Fitting a nanobody to an SKP1-like protein

A surface that mixes oily side chains with charged ones poses a chemical problem: a binder has to cover the oily patches without stranding a charge away from water. This site, a set of helices and loops on an SKP1-like protein from flowering plants, is such a surface. The binder is a nanobody that reaches it mainly through two loops, CDR2 and CDR3.

Target sequence: MSSLKKISLRSSDGEVFEVEEAVALESQTIKFLIEDDCAGSDIPISNVTSNILAKVLEYLKRHVEADDKAADDKAAADNDLKVFDAEFVKVDQKTLFDLILAANYLNIKGLLDLTCQTVADMIKGKTPEEIRKTFNIKNDFTPEEEEEVRRENAWAFE

Starting nanobody: DVQLVESGGGLVQPGGSLRLSCAASGRTLSSDVVGWFRQAPGKAREFVVAIYRSTPIGDAVSLEGRFTISRDNAKNTVYLQINSLRPEDTAVYYCASLSILGLILFGNPDNADYWGQGTLVTVSS

Computed backbone of the complex, before any changes:
């Protein structure tokens, strides 16, 4: 199994990131794009901005590194990841939500689980009204507004 | 087909307890937000409590901690323990599930993707 190959990823706002193939393959979405295209040019990540893609890749790189370390010392690797993950999600709410959408779109289960659990912890024990205040979400959506929100975010759900 | 089936409702005296169950088929609930709602006669459906994985989320302030949600992933089932029952708890209780992403976008668990048919709880002396 070789991890020497580099993959070029292009964010939605045009920034190019080079990463090791082993890192890129942690996303099932990127894996399918590599297998489908195989042209060796930039792989477009059409719905994820450069700021968010950079953070996603930071997460993936660290978790791949921890997998390598786990071959030698699983307990140390697990502890390092716990510390990293805890710091990784100390971000503002907009960034957290953007990471959730990106993790779902890119099919990165570990990142999705981490970020969704962070949201769950933020709203533990809150009423619906308190949840809306926490997320700064309007109180009443019309059916038209709901459809627009679903349309704007449809990319993240499939 | 996804199906949520509630059970455990019935007639109970004030001060009594009930455990409601929500069993799912066609979908694994373990990563969903699963919530309990109730609708008293002539009233709008209201949120009771929800759970995401092992974290209880949401709680109606007026319930005074009398409602406890839990889950058993091996049975693909979510439970609602109702203690110190009062006549005003009389309602049809519904189980519903939604993705955490839907909750984040709308902040309202009423936007659930799947609903059960409900189980009636009647509290009377």
């Amino acid at each position: 199994m070789s991890s020497l190959k580099k993959i070029s990823l292009r964010s939605s706002d045009g920034e190019v990131f080079e990463v090791e193939e082993a890192v890129a393959l942690e996303s099932q979405t990127i894996k399918f794009l590599i297998e489908d295209d195989c042209a060796g040019s930039d792989i477009p990540i059409s719905n994820v901005t450069s700021n968010i893609l950079a953070k996603v890749l930071e997460y993936l790189k660290r978790h791949v590194e921890a997998d390598d370390k786990a071959a030698d010392d699983k307990a140390a690797a697990d502890n390092d990841l716990k510390v990293f993950d805890a710091e990784f999600v100390k971000v503002d709410q907009k960034t957290l939500f953007d990471l959730i959408l990106a993790a779902n779109y890119l099919n990165i289960k570990g990142l999705l689980d981490l970020t969704c659990q962070t949201v769950a912890d933020m709203i533990k024990g809150k009423t619906p009204e308190e949840i809306r205040k926490t997320f700064n979400i309007k109180n009443d959506f019309t059916p038209e507004e709901e459809e627009e929100v679903r349309r704007e975010n449809a990319w993240a759900f499939e | 087909d996804v199906q949520l089936v509630e059970s455990g409702g019935g007639l109970v005296q004030p001060g009594g307890s009930l455990r409601l169950s929500c069993a799912a088929s066609g979908r694994t609930l373990s990563s969903d937000v699963v919530g309990w709602f109730r609708q008293a006669p002539g009233k709008a459906r209201e949120f009771v409590v929800a759970i995401y994985r092992s974290t209880p989320i949401g709680d109606a302030v007026s319930l005074e901690g009398r409602f406890t949600i839990s889950r058993d992933n091996a049975k693909n089932t979510v439970y609602l323990q109702i203690n110190s029952l009062r006549p005003e708890d009389t309602a049809v209780y519904y189980c519903a599930s939604l993705s955490i992403l839907g909750l984040i976008l709308f902040g309202n668990p009423d936007n659930a993707d799947y609903w059960g048919q409900g189980t009636l709880v009647t509290v009377s002396s």

All the effects described here are computed from the interfaces of predicted structures, and neither structures nor outcomes are measured. Residues are numbered sequentially along each chain, without an antibody scheme. Every edit is to the binder, and each design is compared with the baseline, the best design up to that point.

1. Q: What is the verdict on L105W with N108E, both in CDR3? A: Detrimental, by prediction. Binder L105 lies against target V149, N153 and F157, and tryptophan gives up all three for F141. E108 leans more fully on target R132, but binder L101 and I104 each lose a contact. The large ring may unsettle the loop, though the two edits cannot be separated.

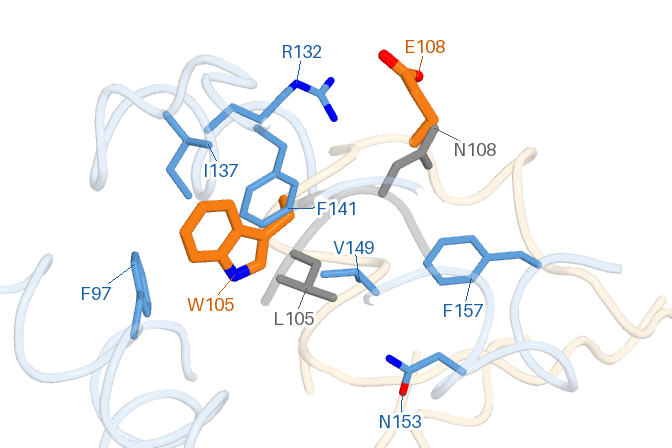
L105W and N108E near target R132, F141, V149 and F157, with old side chains gray, new ones orange and target residues blue. Dashes in these pictures mark polar contacts in a single prediction; some don't hold up in repeat predictions, and the text doesn't count them.

2. Q: With Y52S in CDR2 and I104F in CDR3, would the binder hold the target more firmly? A: No, far less firmly, the model predicts. In the baseline, binder Y52 covers target C116 and A120, while I104 nestles among target F97, I100 and V119. The variant has no reliable placement, so lost cover at 52 and crowding at 104 are only guesses.

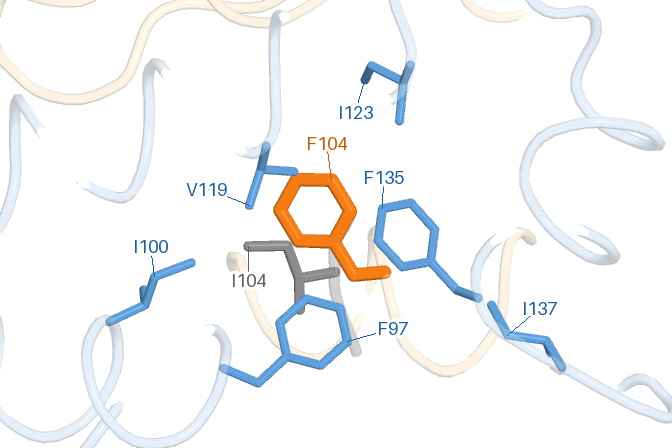
I104F with target F97, I100, V119 and F135.

3. Q: How does G102R, in CDR3, affect binding? A: Neutrally: predicted binding is about the same. The glycine has no stable partner, and arginine brings a positive charge near the target's own R150. Binder F106 loses touch with R150, while binder N111 gains a hydrogen bond to target E146. These shifts may cancel, and the baseline stays.

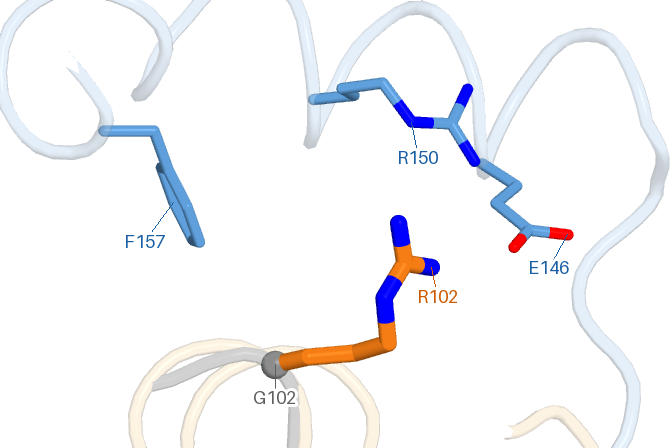
G102R with target E146, R150 and F157.

4. Q: What follows from the CDR3 edits L103G and I104Y? A: Decline, and the predicted drop is large. Binder L103 only grazes target I123 and F135, but I104 sits in a hydrophobic pocket. No trustworthy complex emerges. Glycine may loosen the loop, or the pocket may resist a ring, which would also fit design 2.

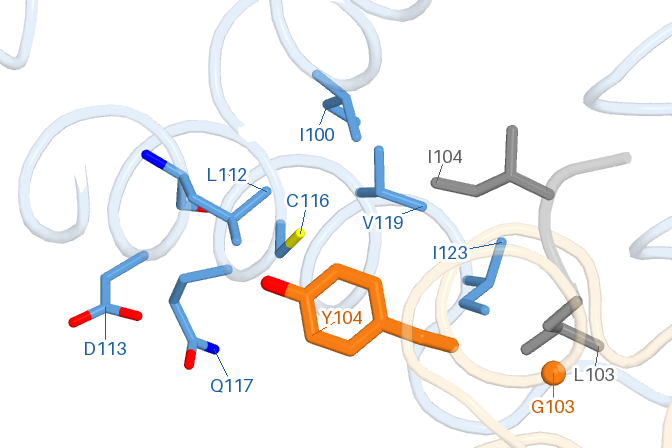
L103G and I104Y laid onto the baseline's pose, with target I100, C116, V119 and I123.

5. Q: Does the variant with P56V in CDR2 and N111F in CDR3 bind less well than the baseline? A: No, it is predicted to bind better. Unlike proline, valine has a backbone NH, and V56 forms a backbone hydrogen bond with target G125. Where N111 brushed the target, F111 rests against F141 and E146 and makes a backbone hydrogen bond to R150. Binder D113 gains a salt bridge to that arginine, and binder R53 replaces T55 in bonding to target Q117. Either edit could be responsible, and both enter the baseline.

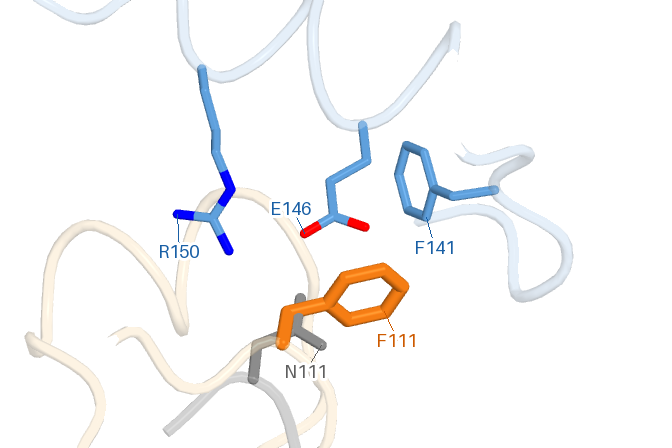
N111F with target F141, E146 and R150.

6. Q: Are G58V in CDR2 and S99R in CDR3 harmful or helpful? A: Very harmful, the prediction suggests. Binder G58 makes a backbone hydrogen bond with target K126, whereas valine merely skims that loop. R99 reaches target F157 and bonds to its backbone, but binder R53 and D59 lose contacts. A branched side chain at 58 plausibly keeps the two backbones apart.

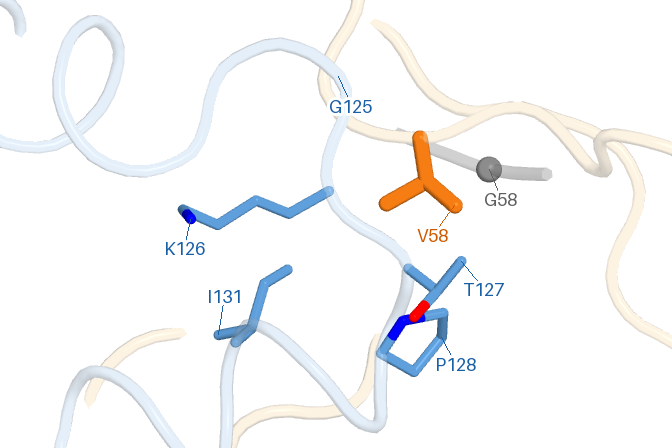
G58V with target G125, K126, T127 and P128.

7. Q: What is the verdict on R53Q in CDR2 with N108Q in CDR3? A: Detrimental, as modelled. Binder R53 forms a salt bridge with target D113 and contacts C116 and Q117; neutral glutamine keeps only a faint touch on Q117. Q108 gains a hydrogen bond to target R132, but binder F111 loses its bond to R150. The missing charge pair is a likely cost.

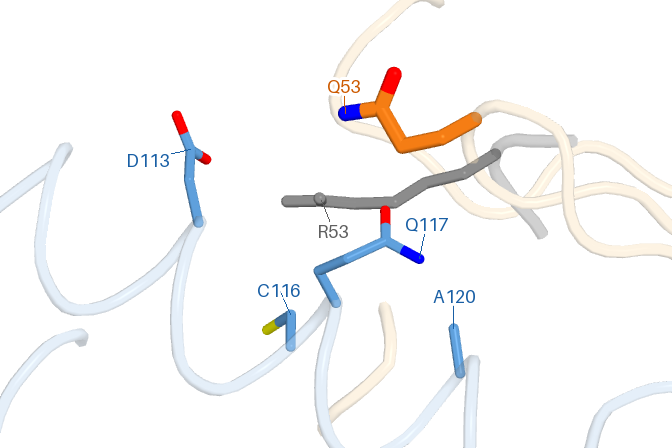
R53Q with target D113, C116 and Q117.

8. Q: Would G102R give the current baseline a firmer hold? A: No, a less firm one is predicted. Arginine again sits near target R150, and this time binder F111 loses its hydrogen bond there. Target Q117 also switches from binder R53 back to T55. The same charges were tolerated in design 3, so repulsion alone is an incomplete explanation.

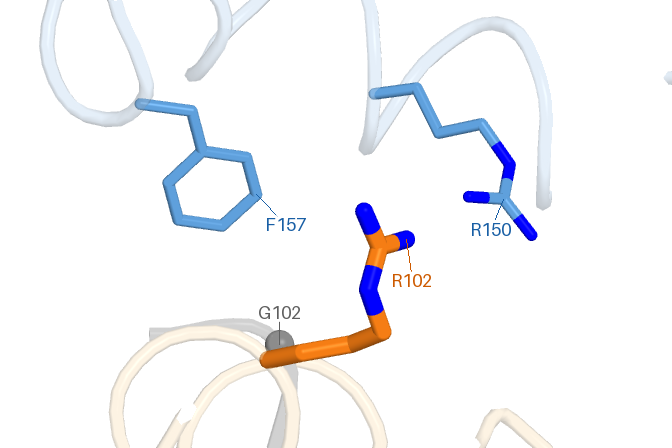
G102R with target R150 and F157.

9. Q: How do R53K in CDR2 and D110E in CDR3 affect binding? A: Favourably: predicted binding improves. Lysine keeps the salt bridge to target D113 while letting go of C116 and Q117. Binder T55 regains its hydrogen bond to Q117, and binder L103 settles against target I123. Position 110 has no lasting contact before or after. Lysine may leave its neighbours more room, though neither edit is tested alone. Both are carried forward.

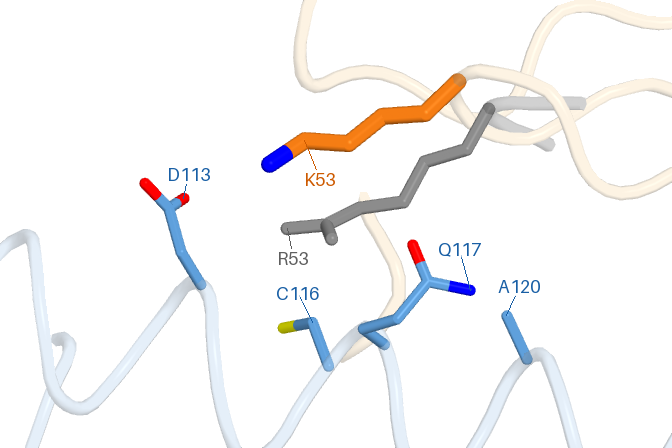
R53K with target D113, C116 and Q117.

10. Q: What follows from N108Y and D113F in the binder's CDR3? A: Decline, predicted to be steep. Tyrosine touches target P128 just as asparagine does. Binder D113, however, loses its salt bridge with target R150, and the phenylalanine finds no partner. Trading a paired charge for an idle oily ring is the more evident suspect.

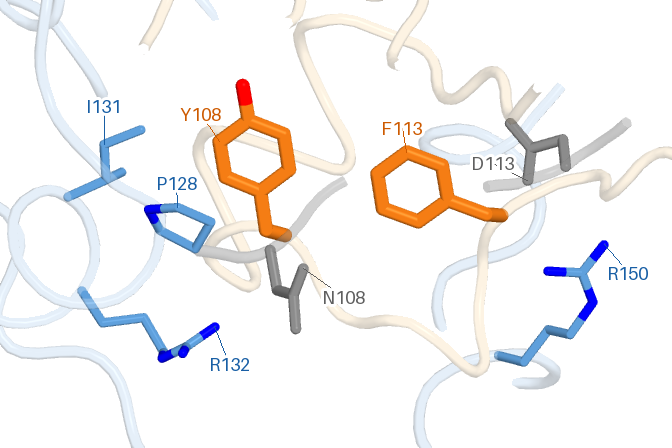
N108Y and D113F with target P128, R132 and R150.

11. Q: Does the variant with CDR2 edits T55R and D59E bind less well than the baseline? A: Yes, far less well by prediction. Binder T55 hydrogen-bonds to target Q117 and fits against A120 and K124, while D59 has no consistent contact in this baseline. The model cannot settle on a binding position. Arginine may be too long for threonine's niche, or unwelcome beside a lysine.

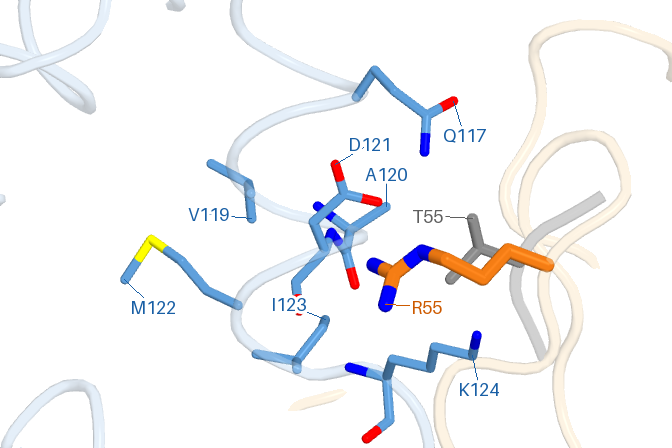
T55R laid onto the baseline's pose, with target Q117, A120 and K124.

12. Q: Is G102S harmful or helpful? A: Neither, as far as the prediction goes. The glycine grazes target F157, and serine grazes both F157 and R150. A small polar group here appears to bury little and disturb little. The baseline is unchanged.

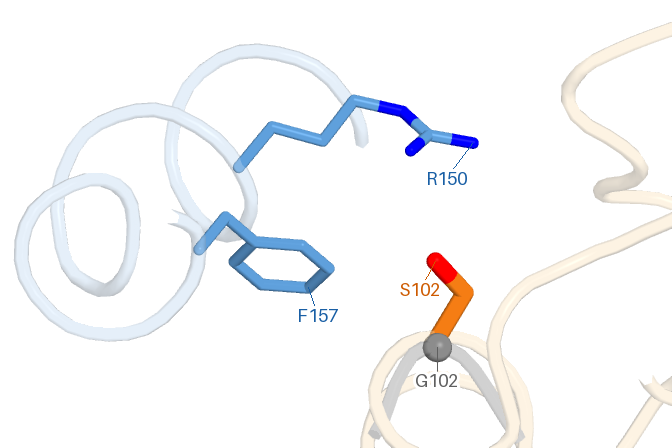
G102S with target R150 and F157.

13. Q: What is the verdict on Y52K in CDR2 with F106W in CDR3? A: Strongly detrimental, as computed. Binder Y52 spans target C116, Q117 and A120, and F106 fits among target F141, E146, V149 and R150. The variant's placement is too uncertain to read. Lysine would put a charge on a largely nonpolar patch and tryptophan could overfill its slot, but either explanation is conjecture.

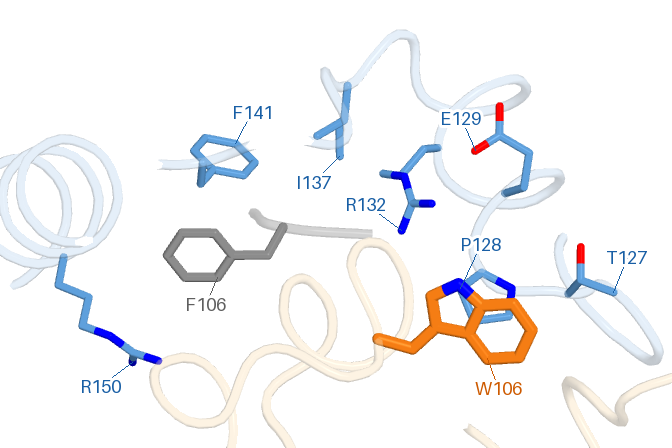
F106W laid onto the baseline's pose, with target R132, I137, F141 and R150.

14. Q: Would the CDR3 edits F106L and P109D give a firmer hold? A: No, a much weaker one is expected. Leucine keeps three of phenylalanine's partners but misses target R150. D109 trades proline's contact with target P128 for a salt bridge to R132, and binder F111 comes away from target F141. The new charge pair apparently cannot repay the lost packing, or perhaps proline's stiffening of the loop.

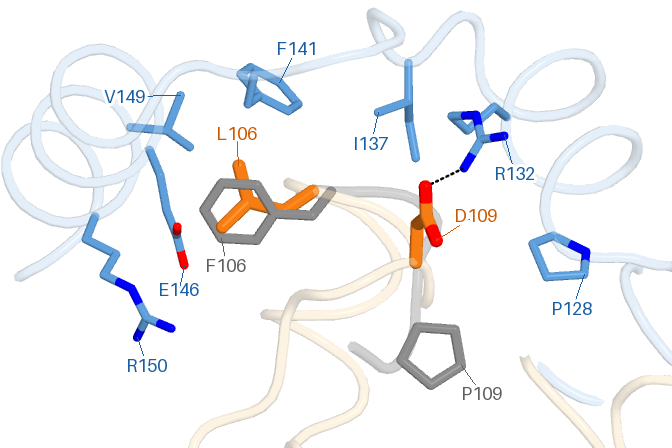
F106L and P109D with target P128, R132, F141 and R150.

15. Q: How do F106Y and G107L, neighbours in CDR3, affect binding? A: Unfavourably: predicted binding suffers badly. Tyrosine retains target V149 and R150 but loses F141 and E146. L107 presses against target I131, which glycine only skirts, and binder L103 leaves target I123. The added hydroxyl or the leucine's bulk may push the loop out of place.

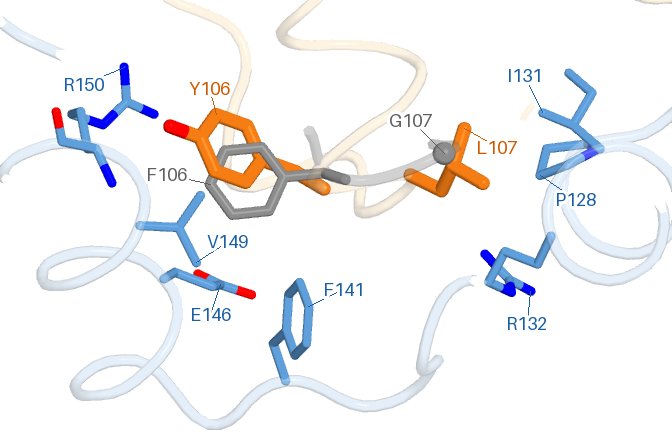
F106Y and G107L with target I131, F141, V149 and R150.

16. Q: What follows from G102R on the baseline that now carries K53 and E110? A: None, meaning no real change in predicted binding. Arginine still lies near target R150 but also rests against F157, which may offset the repulsion. Its effect seems to depend on its surroundings, and it is not kept.

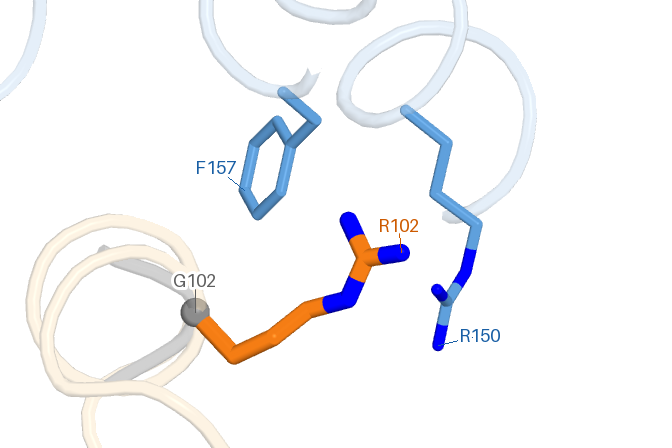
G102R with target R150 and F157.

17. Q: Does the variant with I100M, in the binder's CDR3, bind less well than the baseline? A: No, the model has it binding better. Isoleucine touches target C116 and V119; methionine keeps both and adds A120. Its longer, unbranched chain probably follows the helix surface more closely. This edit is made alone, so it earns the credit, and it joins the baseline.

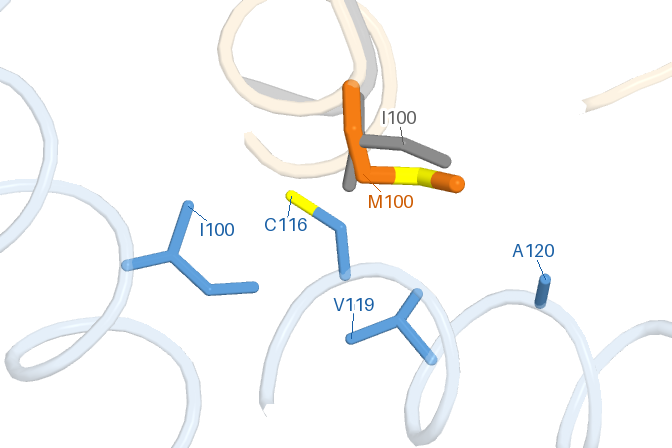
I100M with target C116, V119 and A120.

18. Q: Are Y52L in CDR2 and G102F in CDR3 harmful or helpful? A: Apparently very harmful to predicted binding. Leucine keeps target C116 and A120 but misses Q117, and binder T55 loses its hydrogen bond there. Binder M100 shifts from target A120 toward target I100. New contacts, from F102 to target R150 and F157 and from binder K53 to target C116, do not compensate. Tyrosine may help organise its neighbours, though F102 could share the blame.

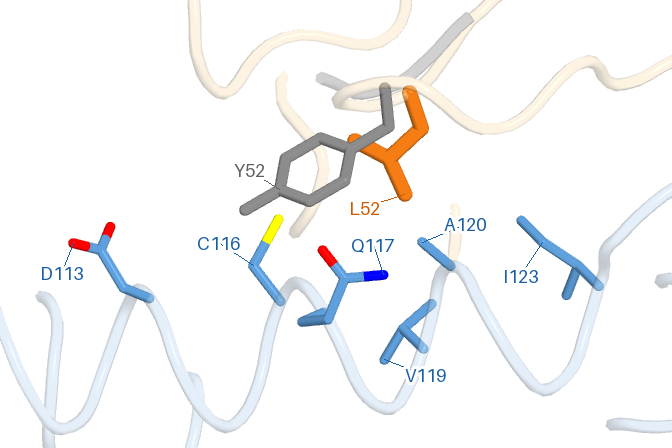
Y52L with target C116, Q117 and A120.

The best overall is design 17, which carries R53K, P56V, I100M, D110E and N111F. Its interface is modelled with confidence, and it is predicted to bind far better than the starting nanobody.

Final nanobody: DVQLVESGGGLVQPGGSLRLSCAASGRTLSSDVVGWFRQAPGKAREFVVAIYKSTVIGDAVSLEGRFTISRDNAKNTVYLQINSLRPEDTAVYYCASLSMLGLILFGNPEFADYWGQGTLVTVSS

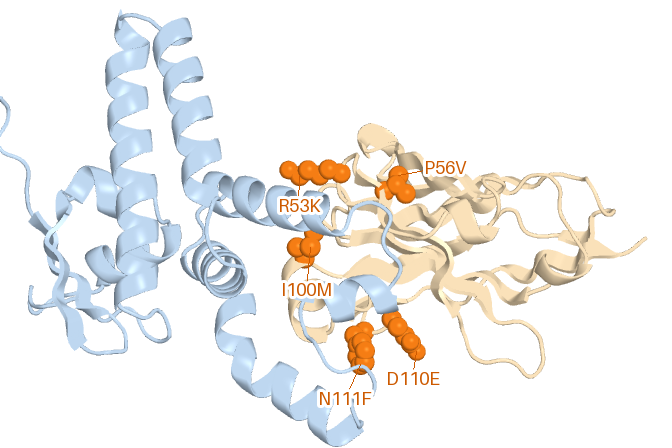
The final complex, with the target pale blue, the binder pale orange and side chains that differ from the start as orange spheres.

What does this target want? The predictions favor a closely fitted hydrophobic CDR3. Binder M100, L101, L103 and I104 cover the target's helices around F97, I100, V119 and I123, with flexible methionine preferred to isoleucine at binder position 100. Binder L105 meets target V149 and F157, while phenylalanines at 106 and 111 gather around target F141. Binder D113 supplies a negative charge for target R150.

In CDR2, they favor tyrosine at 52 over target C116 and A120, a positive charge at 53 for target D113, and a small hydrogen-bonding side chain at 55 for target Q117. Binder V56 and G58 pair their backbones with the target's loop at G125 and K126.

The models argue against bulky rings at binder positions 104 and 105, replacing Y52 or F106, crowding G58 or G107, and removing the charges at 53 and 113. These warnings all rest on paired edits, so individual blame is uncertain. No substitution tried at 102 brings a gain, and a new contact rarely seems to pay when an established one is lost.